The target is a putative ARP2/3 complex subunit from Trypanosoma: MESQWNGYEESTLLGCGVYPLRRTSLDTPNGPSRPMSEVIDPIEGEGEPQDIVDEALYFLKTHLVRRAFPIRGAGDRVILYLTWYLHECIKSLVGLNRNEAQKAMLNRAVEGVVAPVDEGFVFSRFFSPGDDSEQDRWKSYATQLRVEAGSRLVEKIFLFPEEDGTGNKFWMAFAKRPFLLGG

The starting design is a 90-residue minibinder: MKSEEEKNEIRELLEEALKELRNQISTLAVALKELKELLDDDDDDDDDDDFYVYFNSEEDKEYYKDMFKLFKDQIKELLAIYKELKKELQ

Modelled complex:
């Protein structure tokens, strides 16, 4: 299974494809990713096309239980990054209610953004190195991805929260599960 | 107290919830298919790819069996909710 975006990219940052995003959050900053509405006309009656964040969330539980993660293109690198990021988000949401979760996701999106080639990223060997300018542009793109991913993750986890207001138990079960070997 | 505007807002909220339920049920069906294939085939050939991380423990395999049951239980629960909300729209 590979990303549908592997065949779409026109440019890359650190080996990651730069793809247009749906702007579902007012907090998503401008950056290397253009709004989907500026790039792809909606098909009559269907609204905006799904983006790579929608793809990552759609397959999130599948990717979290895979025994192997093949990288066949620039889209797969974005999916690997988002899968890792969304897993870190789930772990950080333990015990939080929806409002706390929303605030936590915004904070996480902008704090501690490191380039995937930096010492702090467990999958760094799967990404291409780049100079400081490319790393800075990638961090700007990662912030866009993280804001949209975190916002949409909260909507999924808190559609049917637990009685105490914490995240749905079927989503939160992943908080105790390592992602591949990187945790 | 319930105006036509309030009735329309409630209907829109129910339709959005049903859409999200269908999405989550669909994602779980995909995850169950992948997980079942993983659990049924321990000896996959993967020598034509650049990057891999593999199972290296029977304990991980038992964890995946527990995840398979968890996904089945979640689908059952979501389907029950979907059917109840669908009735409220009809």
């Amino acid at each position: 299974m590979e990303s549908q975006w592997n065949g779409y990219e026109e440019s890359t940052l650190l080996g990651c494809g730069v793809y247009p995003l749906r702007r579902t959050s007012l907090d998503t900053p401008n950056g290397p990713s253009r709004p989907m509405s500026e790039v792809i006309d909606p098909i009559e009656g269907e609204g905006e096309p799904q983006d790579i964040v929608d793809e990552a969330l759609y397959f999130l539980k599948t990717h979290l239980v895979r025994r192997a993660f093949p990288i066949r293109g620039a889209g797969d690198r974005v999916i690997l990054y988002l899968t890792w990021y969304l897993h870190e988000c789930i772990k950080s949401l333990v015990g939080l209610n929806r409002n706390e979760a929303q605030k936590a996701m915004l904070n996480r999106a902008v704090e501690g953004v490191v380039a995937p080639v930096d010492e702090g990223f467990v999958f760094s060997r799967f990404f291409s190195p780049g100079d400081d300018s490319e790393q800075d542009r990638w961090k700007s793109y990662a912030t866009q991805l993280r804001v949209e991913a975190g916002s949409r993750l909260v909507e999924k986890i808190f559609l049917f929260p637990e009685e105490d207001g914490t995240g749905n138990k079927f989503w939160m079960a992943f908080a105790k599960r390592p992602f591949l070997l990187g945790g | 107290m319930k105006s036509e505007e309030e009735k329309n807002e409630i209907r829109e909220l129910l339709e959005e919830a049903l859409k999200e339920l269908r999405n989550q049920i669909s994602t779980l069906a995909v995850a169950l298919k992948e997980l079942k294939e993983l659990l049924d085939d321990d000896d996959d050939d993967d020598d034509d790819d650049d990057f891999y991380v593999y199972f290296n423990s029977e304990e991980d395999k038992e964890y995946y069996k527990d995840m398979f049951k968890l996904f089945k239980d979640q689908i059952k629960e979501l389907l029950a909710i979907y059917k109840e909300l669908k009735k409220e729209l009809q």

The site offers aromatic surfaces at target Tyr58, Phe160, Phe170 and Phe174, alongside the positive charges of Lys61 and Lys156. The binder meets it with two helices joined by a long, aspartate-rich loop. Each candidate is made from, and compared with, the best design so far, called the parent sequence. Every structure, gain, loss and neutral result here is computed rather than measured.

What happens with methionine in place of Leu28, on the binder's first helix?

Prediction: The modelled interface deteriorates. Leu28 rests against target Lys61, whereas the methionine candidate cannot be placed reliably on the target. A longer, more flexible side chain may fit poorly here, though there are no new contacts to confirm this.

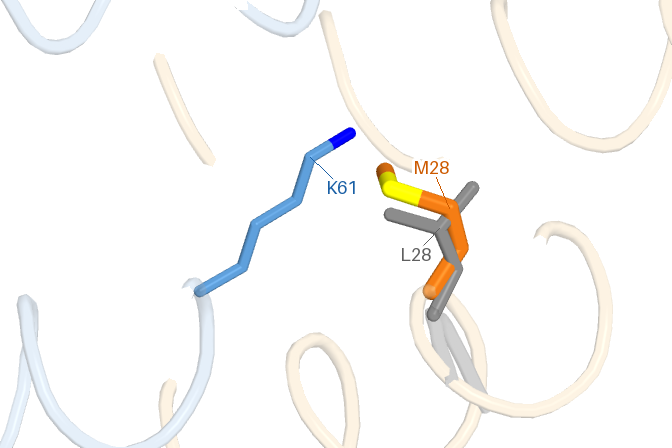
Methionine in place of Leu28 near target Lys61, with the old side chain gray, the new one orange and target residues blue. Throughout, dashed lines are the polar contacts of just the one model drawn; only those that persist from model to model count as bonds in the text.

Suppose the binder takes arginine in place of both Ser26 and Leu70, and glutamate in place of both Asp41 and Asp42?

Prediction: The modelled interface deteriorates, leaving no dependable pose. In the parent sequence, helical Ser26 and Leu70 lie against target Tyr58 and Phe170 respectively, while the loop aspartates only graze target Arg67. Losing a hydrophobic partner for Phe170 is a plausible cause, but no edit is isolated.

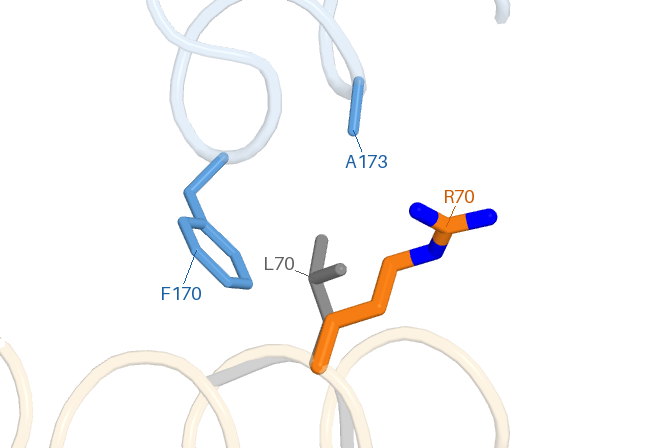
Arginine in place of Leu70, with target Phe170 and Ala173.

What about asparagine in place of Gln24 on the first helix, with phenylalanine in place of Asp44 in the loop?

Prediction: With this pair, the modelled interface deteriorates. Gln24 only brushes target Lys156, Leu159 and Trp171, as Asp44 does target Arg67. Such light contacts do not explain why the candidate's placement becomes uncertain.

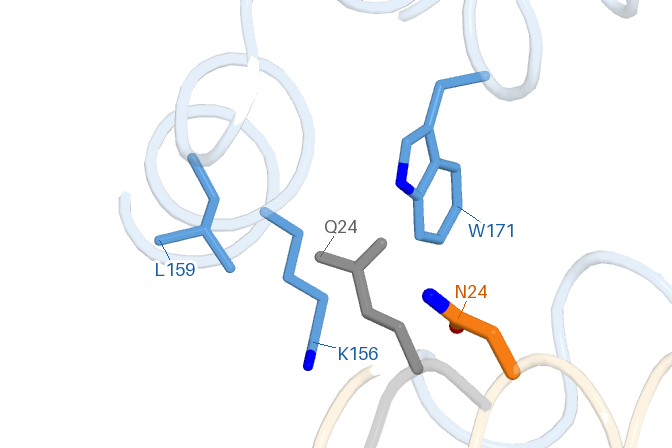
Asparagine in place of Gln24, with target Lys156, Leu159 and Trp171.

How does the first helix respond to isoleucine in place of Ala31?

Prediction: The modelled interface deteriorates. Ala31 sits against target Lys61 and Thr62, close enough for its backbone to hydrogen-bond to Thr62. With isoleucine no trustworthy arrangement emerges, which suggests too little room for a branched side chain.

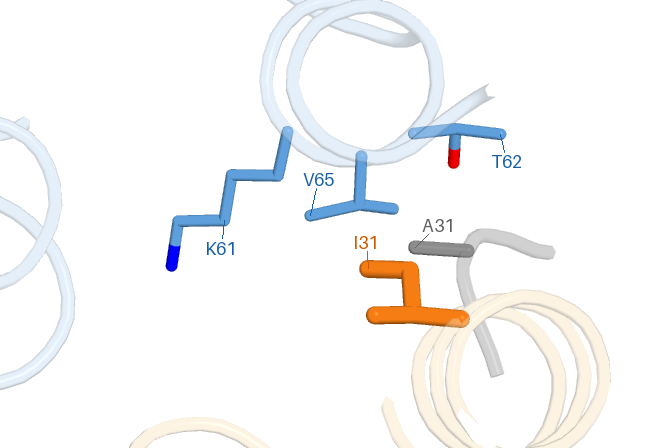
Isoleucine in place of Ala31, with target Lys61, Thr62 and Val65.

What follows from tyrosine in place of Asp48 and alanine in place of Tyr52, both in the binder's loop?

Prediction: The modelled interface improves, and both edits enter the parent sequence. Position 48 has no lasting target contact before or after. Tyr52 leans on target Ala68 and Pro70, while alanine lightly touches target Ala68 through Ile71, Arg125 and Phe126. Binder Phe51 stops packing against target Ile71. Removing the ring at 52 may let the loop settle differently, although either edit could be responsible.

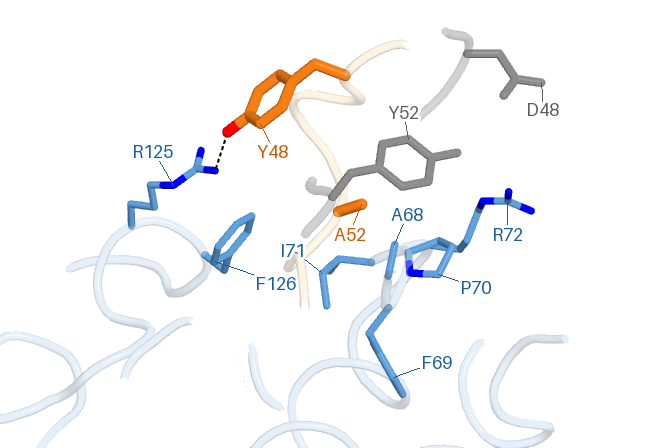
Alanine in place of Tyr52 and tyrosine in place of Asp48, with target Ala68 through Arg72, Arg125 and Phe126.

And asparagine in place of Val53 in the loop, with glutamine in place of Ile81 on the second helix?

Prediction: Here the modelled interface deteriorates. Val53 nestles among target Ile71, Leu80, Phe123 and Phe126 and shares a backbone hydrogen bond with target Phe69; asparagine keeps none of this. Backbone bonds from binder Phe51 and Phe55 to the target also disappear. Position 81 still meets target Phe160, so the likelier cause is a polar residue loosening the loop from a hydrophobic patch.

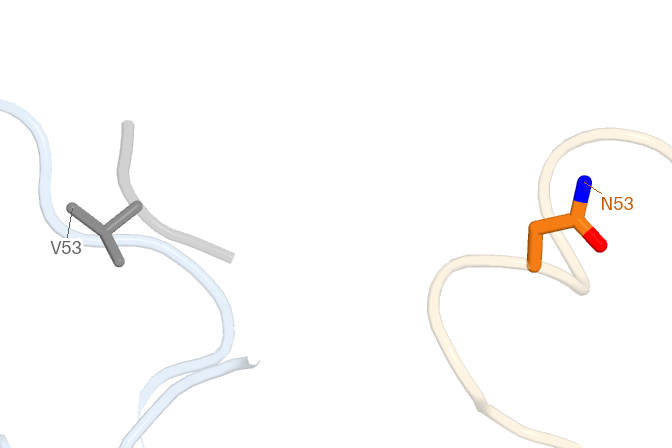
Asparagine in place of Val53, with the old binder overlaid on the new pose and no target residue close enough to draw.

What does alanine in place of Thr27 do on the first helix?

Prediction: The modelled interface improves, and the edit is carried forward. Both residues lie against target Tyr58, so the contacts alone do not explain the gain. Alanine favors helices more than threonine does, and its small size may suit the space beside the ring.

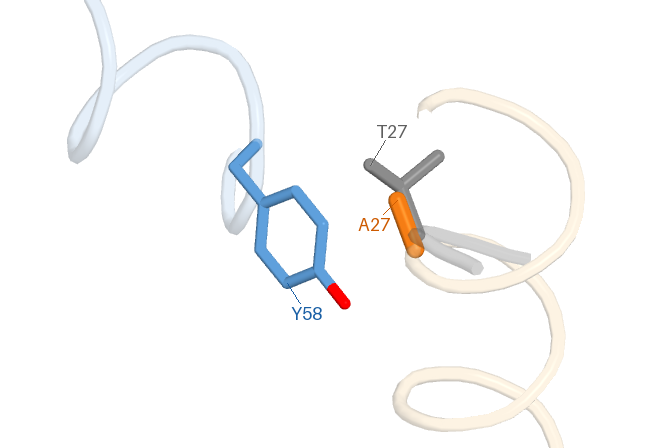
Alanine in place of Thr27, beside target Tyr58.

What comes of asparagine in place of Asp45, which removes a charge from the loop?

Prediction: The modelled interface is essentially unchanged, and the edit is not kept. Neither residue engages the target steadily. Elsewhere, binder Ser26 gains a backbone hydrogen bond to target Tyr58, while binder Val53 loses its contact with target Ile71.

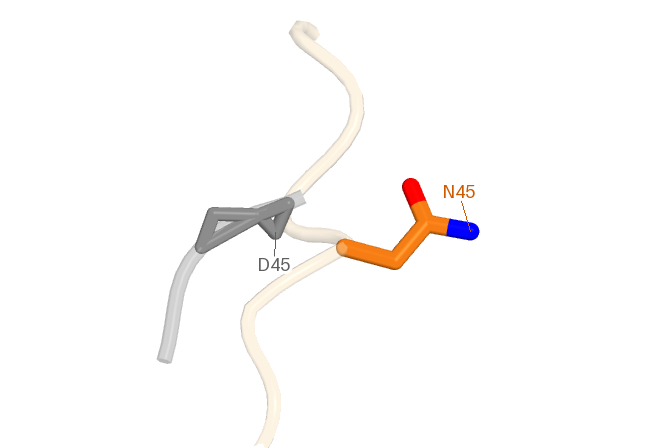
Asparagine in place of Asp45, with the old binder overlaid on the new pose and no target residue within drawing range.

What if asparagine in place of Leu28 accompanies three second-helix edits: isoleucine in place of Met67, aspartate in place of Gln74 and phenylalanine in place of Glu77?

Prediction: The modelled interface improves, and all four join the parent sequence. Asn28 hydrogen-bonds to target Lys61, which leucine by now only grazes. Asp74 turns a hydrogen bond with that lysine into a salt bridge and stays against target Phe170. Phe77 reaches target Phe160 as well as Phe170. Ile67, however, gives up methionine's packing on target Val65 and Phe174.

The binder also shifts: its Gln24 gains a hydrogen bond to target Trp171 and its Tyr64 meets target Leu180, while some loop contacts go. Polar partners for the lysine and a ring among rings make chemical sense, but the credit belongs to the group.

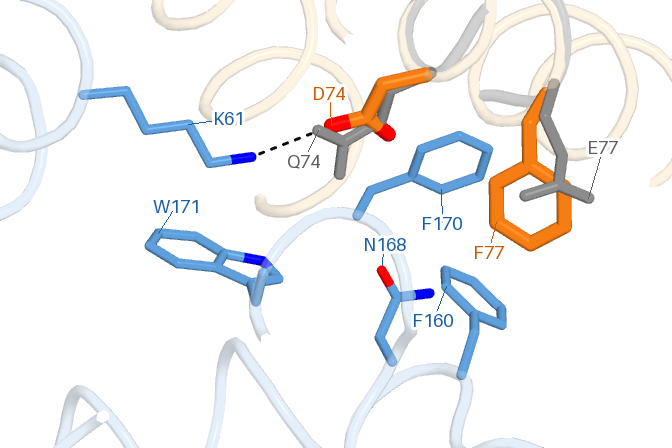
Aspartate in place of Gln74 and phenylalanine in place of Glu77, with target Lys61, Phe160, Phe170 and Trp171.

How does the loop fare with valine in place of Asp49 and leucine in place of Phe51?

Prediction: The modelled interface holds level, and the parent sequence stays. Position 49 has no steady partner either way, and leucine loses the contact of Phe51 with target Leu181. That contact appears dispensable, though binder Tyr63 newly meeting target Pro178 may compensate.

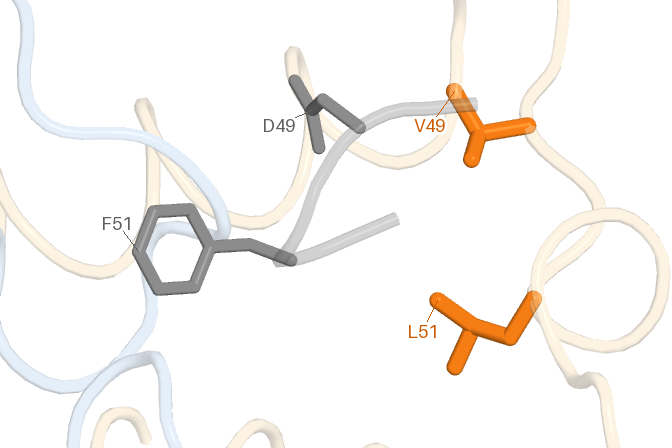
Leucine in place of Phe51 and valine in place of Asp49, with the old binder overlaid on the new pose and no target residue near enough to show.

What is the effect of leucine in place of Glu20 and isoleucine in place of Phe77, one on each helix?

Prediction: The modelled interface deteriorates. Leucine loses the glutamate's salt bridge to target Lys156 and its packing on target Leu159. Ile77 keeps target Phe170 but no longer reaches Phe160, and the bond from binder Gln24 to target Trp171 goes. The missing charge, the missing ring or both could matter.

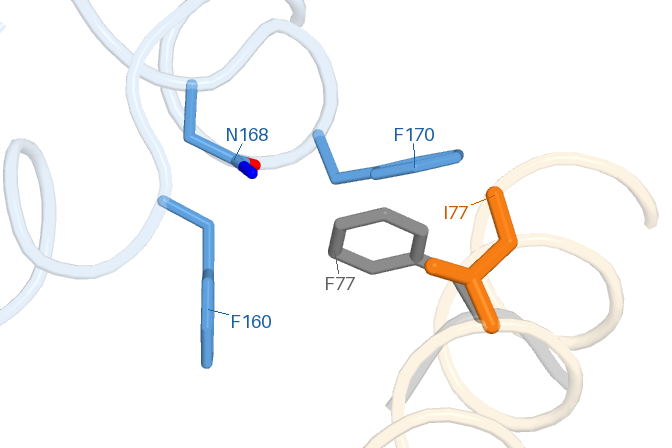
Isoleucine in place of Phe77, with target Phe160, Asn168 and Phe170.

Suppose leucine in place of Phe51 is paired with isoleucine in place of Ala17, on the first helix?

Prediction: The modelled interface stays about the same, and neither edit is retained. Ile17 just reaches target Phe160, where alanine has no steady contact. Leu51 trades target Leu181 for glancing contact with Arg67 and Ala68, again suggesting that this position need not be aromatic.

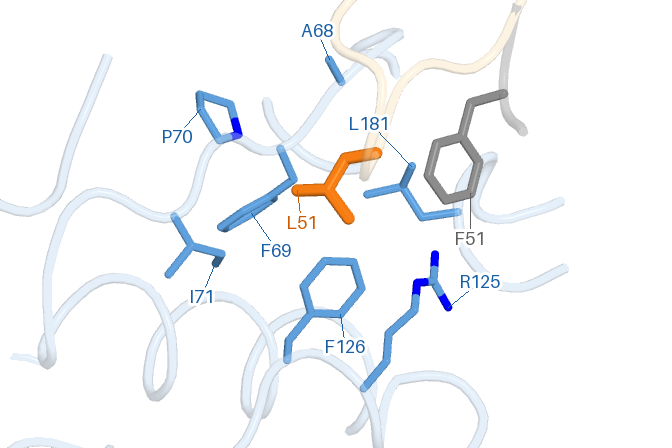
Leucine in place of Phe51, with the old binder overlaid on the new pose, near target Ala68 through Ile71 and Leu181.

What happens across the helices with phenylalanine in place of Leu21, histidine in place of Arg22, tyrosine in place of Phe71 and asparagine in place of Asp74?

Prediction: For this candidate the modelled interface deteriorates. Phe21 adds target Leu159 to its contact with Phe160, and position 22 remains unengaged. Tyr71 hydrogen-bonds to the backbone of target Lys61 but leaves target Val65, while neutral Asn74 loses the salt bridge to Lys61. The bridge from binder Lys19 to target Glu48 also breaks. These lost charge pairs may outweigh the gains, which include a bridge from binder Asp60 to target Arg177.

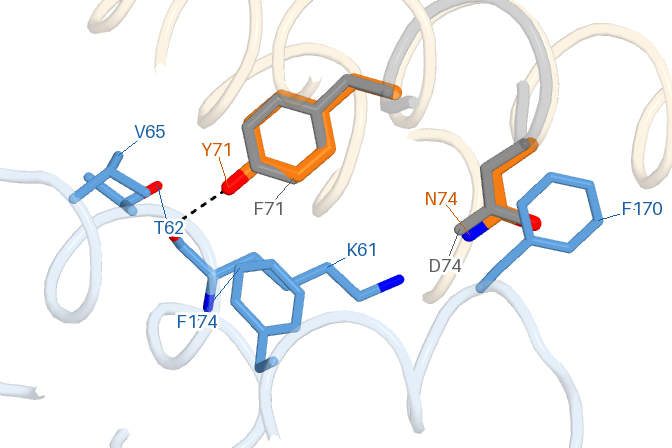
Tyrosine in place of Phe71 and asparagine in place of Asp74, with target Lys61, Val65, Phe170 and Phe174.

What about a binder with arginine in place of Asn28, leucine in place of Phe55, methionine in place of Tyr64 and phenylalanine in place of Asp73?

Prediction: The modelled interface deteriorates sharply. Where Asn28 offers target Lys61 a hydrogen bond, arginine brings another positive charge. In the loop, Leu55 lets go of target Arg67. On the second helix, Met64 only skims target Leu180, and position 73 stays against target Phe170. Binder Asn23 and Gln24 also lose hydrogen bonds. Repulsion is a reasonable suspect, though the arginine is not tested alone.

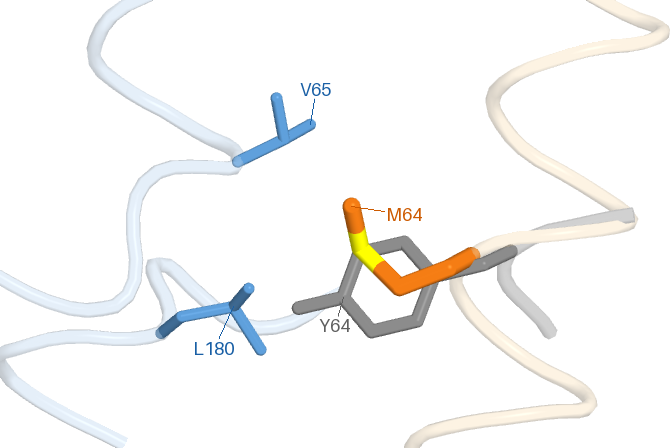
Methionine in place of Tyr64, with target Val65 and Leu180.

How does the binder do with valine in place of Phe51, leucine in place of Tyr64, and methionine in place of both Leu70 and Asp74?

Prediction: The modelled interface deteriorates. Met70 preserves leucine's contacts with target Phe170, Ala173 and Phe174, but Met74 cannot form the salt bridge to target Lys61. Positions 51 and 64 give up target Leu181 and Leu180. Since those two losses also occur in neutral candidates, suspicion falls more on the lost charge.

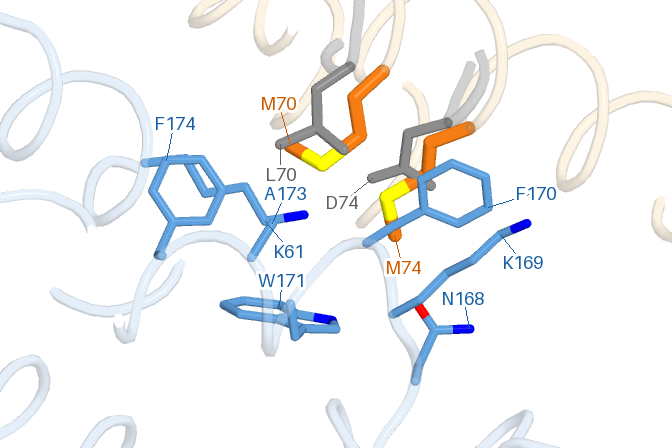
Methionine in place of both Leu70 and Asp74, with target Lys61, Phe170, Ala173 and Phe174.

What results from glutamate in place of Asp43 in the loop and tryptophan in place of Tyr63 on the second helix?

Prediction: There is no clear change in the modelled interface, so the parent sequence stands. Position 43 remains without a steady partner. Trp63 keeps target Arg177 and adds Phe174, which binder Ile67 now also meets, yet the extra packing brings no evident benefit.

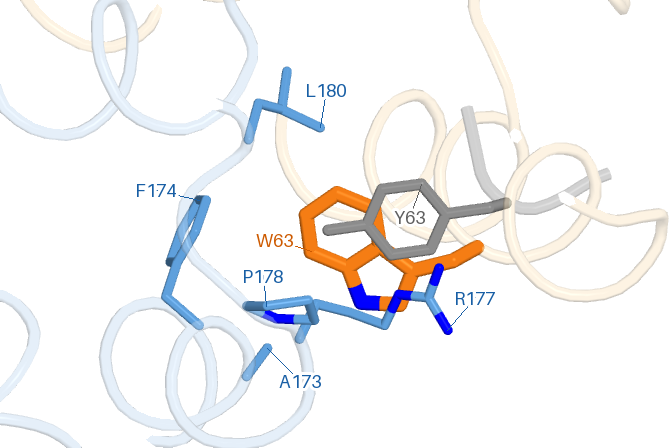
Tryptophan in place of Tyr63, with target Phe174, Arg177 and Pro178.

And a binder with aspartate in place of Glu16, lysine in place of Ser26, valine in place of Glu34 and glutamate in place of Phe55?

Prediction: The modelled interface comes out about even, and the edits are not adopted. On the first helix, position 16 stays unengaged and Val34 keeps target Thr62. Lys26 still lies against target Tyr58, exchanging a hydrogen bond to it for a salt bridge with target Glu46. In the loop, Glu55 has only faint contact with target Arg67, and binder Gln24 loses its bond to target Trp171. Gains and losses may cancel.

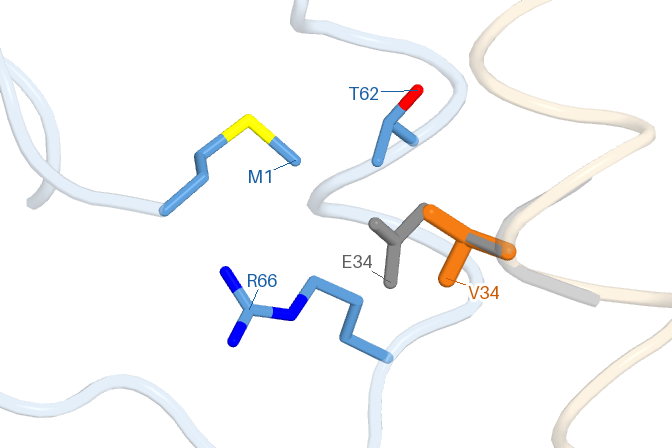
Valine in place of Glu34, with target Met1, Thr62 and Arg66.

The best design overall has a modelled interface far better than the starting one. It carries Ala27, Asn28, Tyr48, Ala52, Ile67, Asp74 and Phe77, and its pose is predicted with confidence: MKSEEEKNEIRELLEEALKELRNQISANAVALKELKELLDDDDDDDDYDDFAVYFNSEEDKEYYKDIFKLFKDDIKFLLAIYKELKKELQ

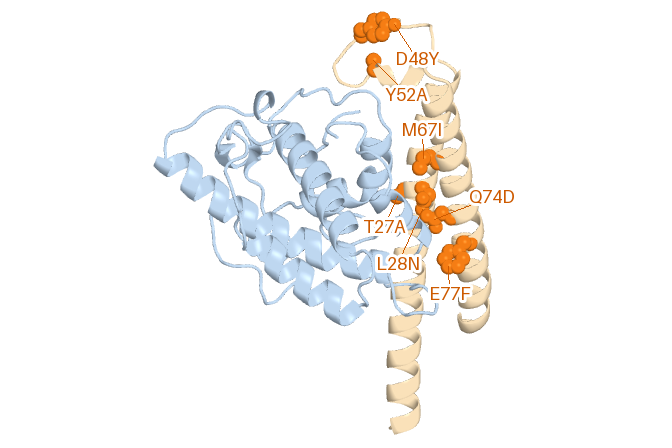
The final complex, with the target pale blue, the binder pale orange and side chains that differ from the start as orange spheres.

What, then, does this target want? The predictions favor polar partners for target Lys61: a hydrogen-bonding asparagine at binder position 28 and a negative aspartate at 74. They also favor hydrophobic cover for target Phe160, Phe170 and Phe174, supplied by binder Leu21, Leu70, Phe71, Phe77, Leu78 and Ile81. On the first helix, they favor small residues at 27 and 31, against target Tyr58 and Thr62, and an acid at 20 facing target Lys156. Of these preferences, the two alanines have the clearest support from single edits; most others rest on grouped edits or contacts alone.

The predictions argue against bulk at binder position 31, methionine at 28, positive charge at 28 or 70, and a neutral side chain replacing Asp74. The loop tolerates several edits, but keeping Val53 hydrophobic is the safer choice, and added contact at the margins does not by itself improve the modelled interface.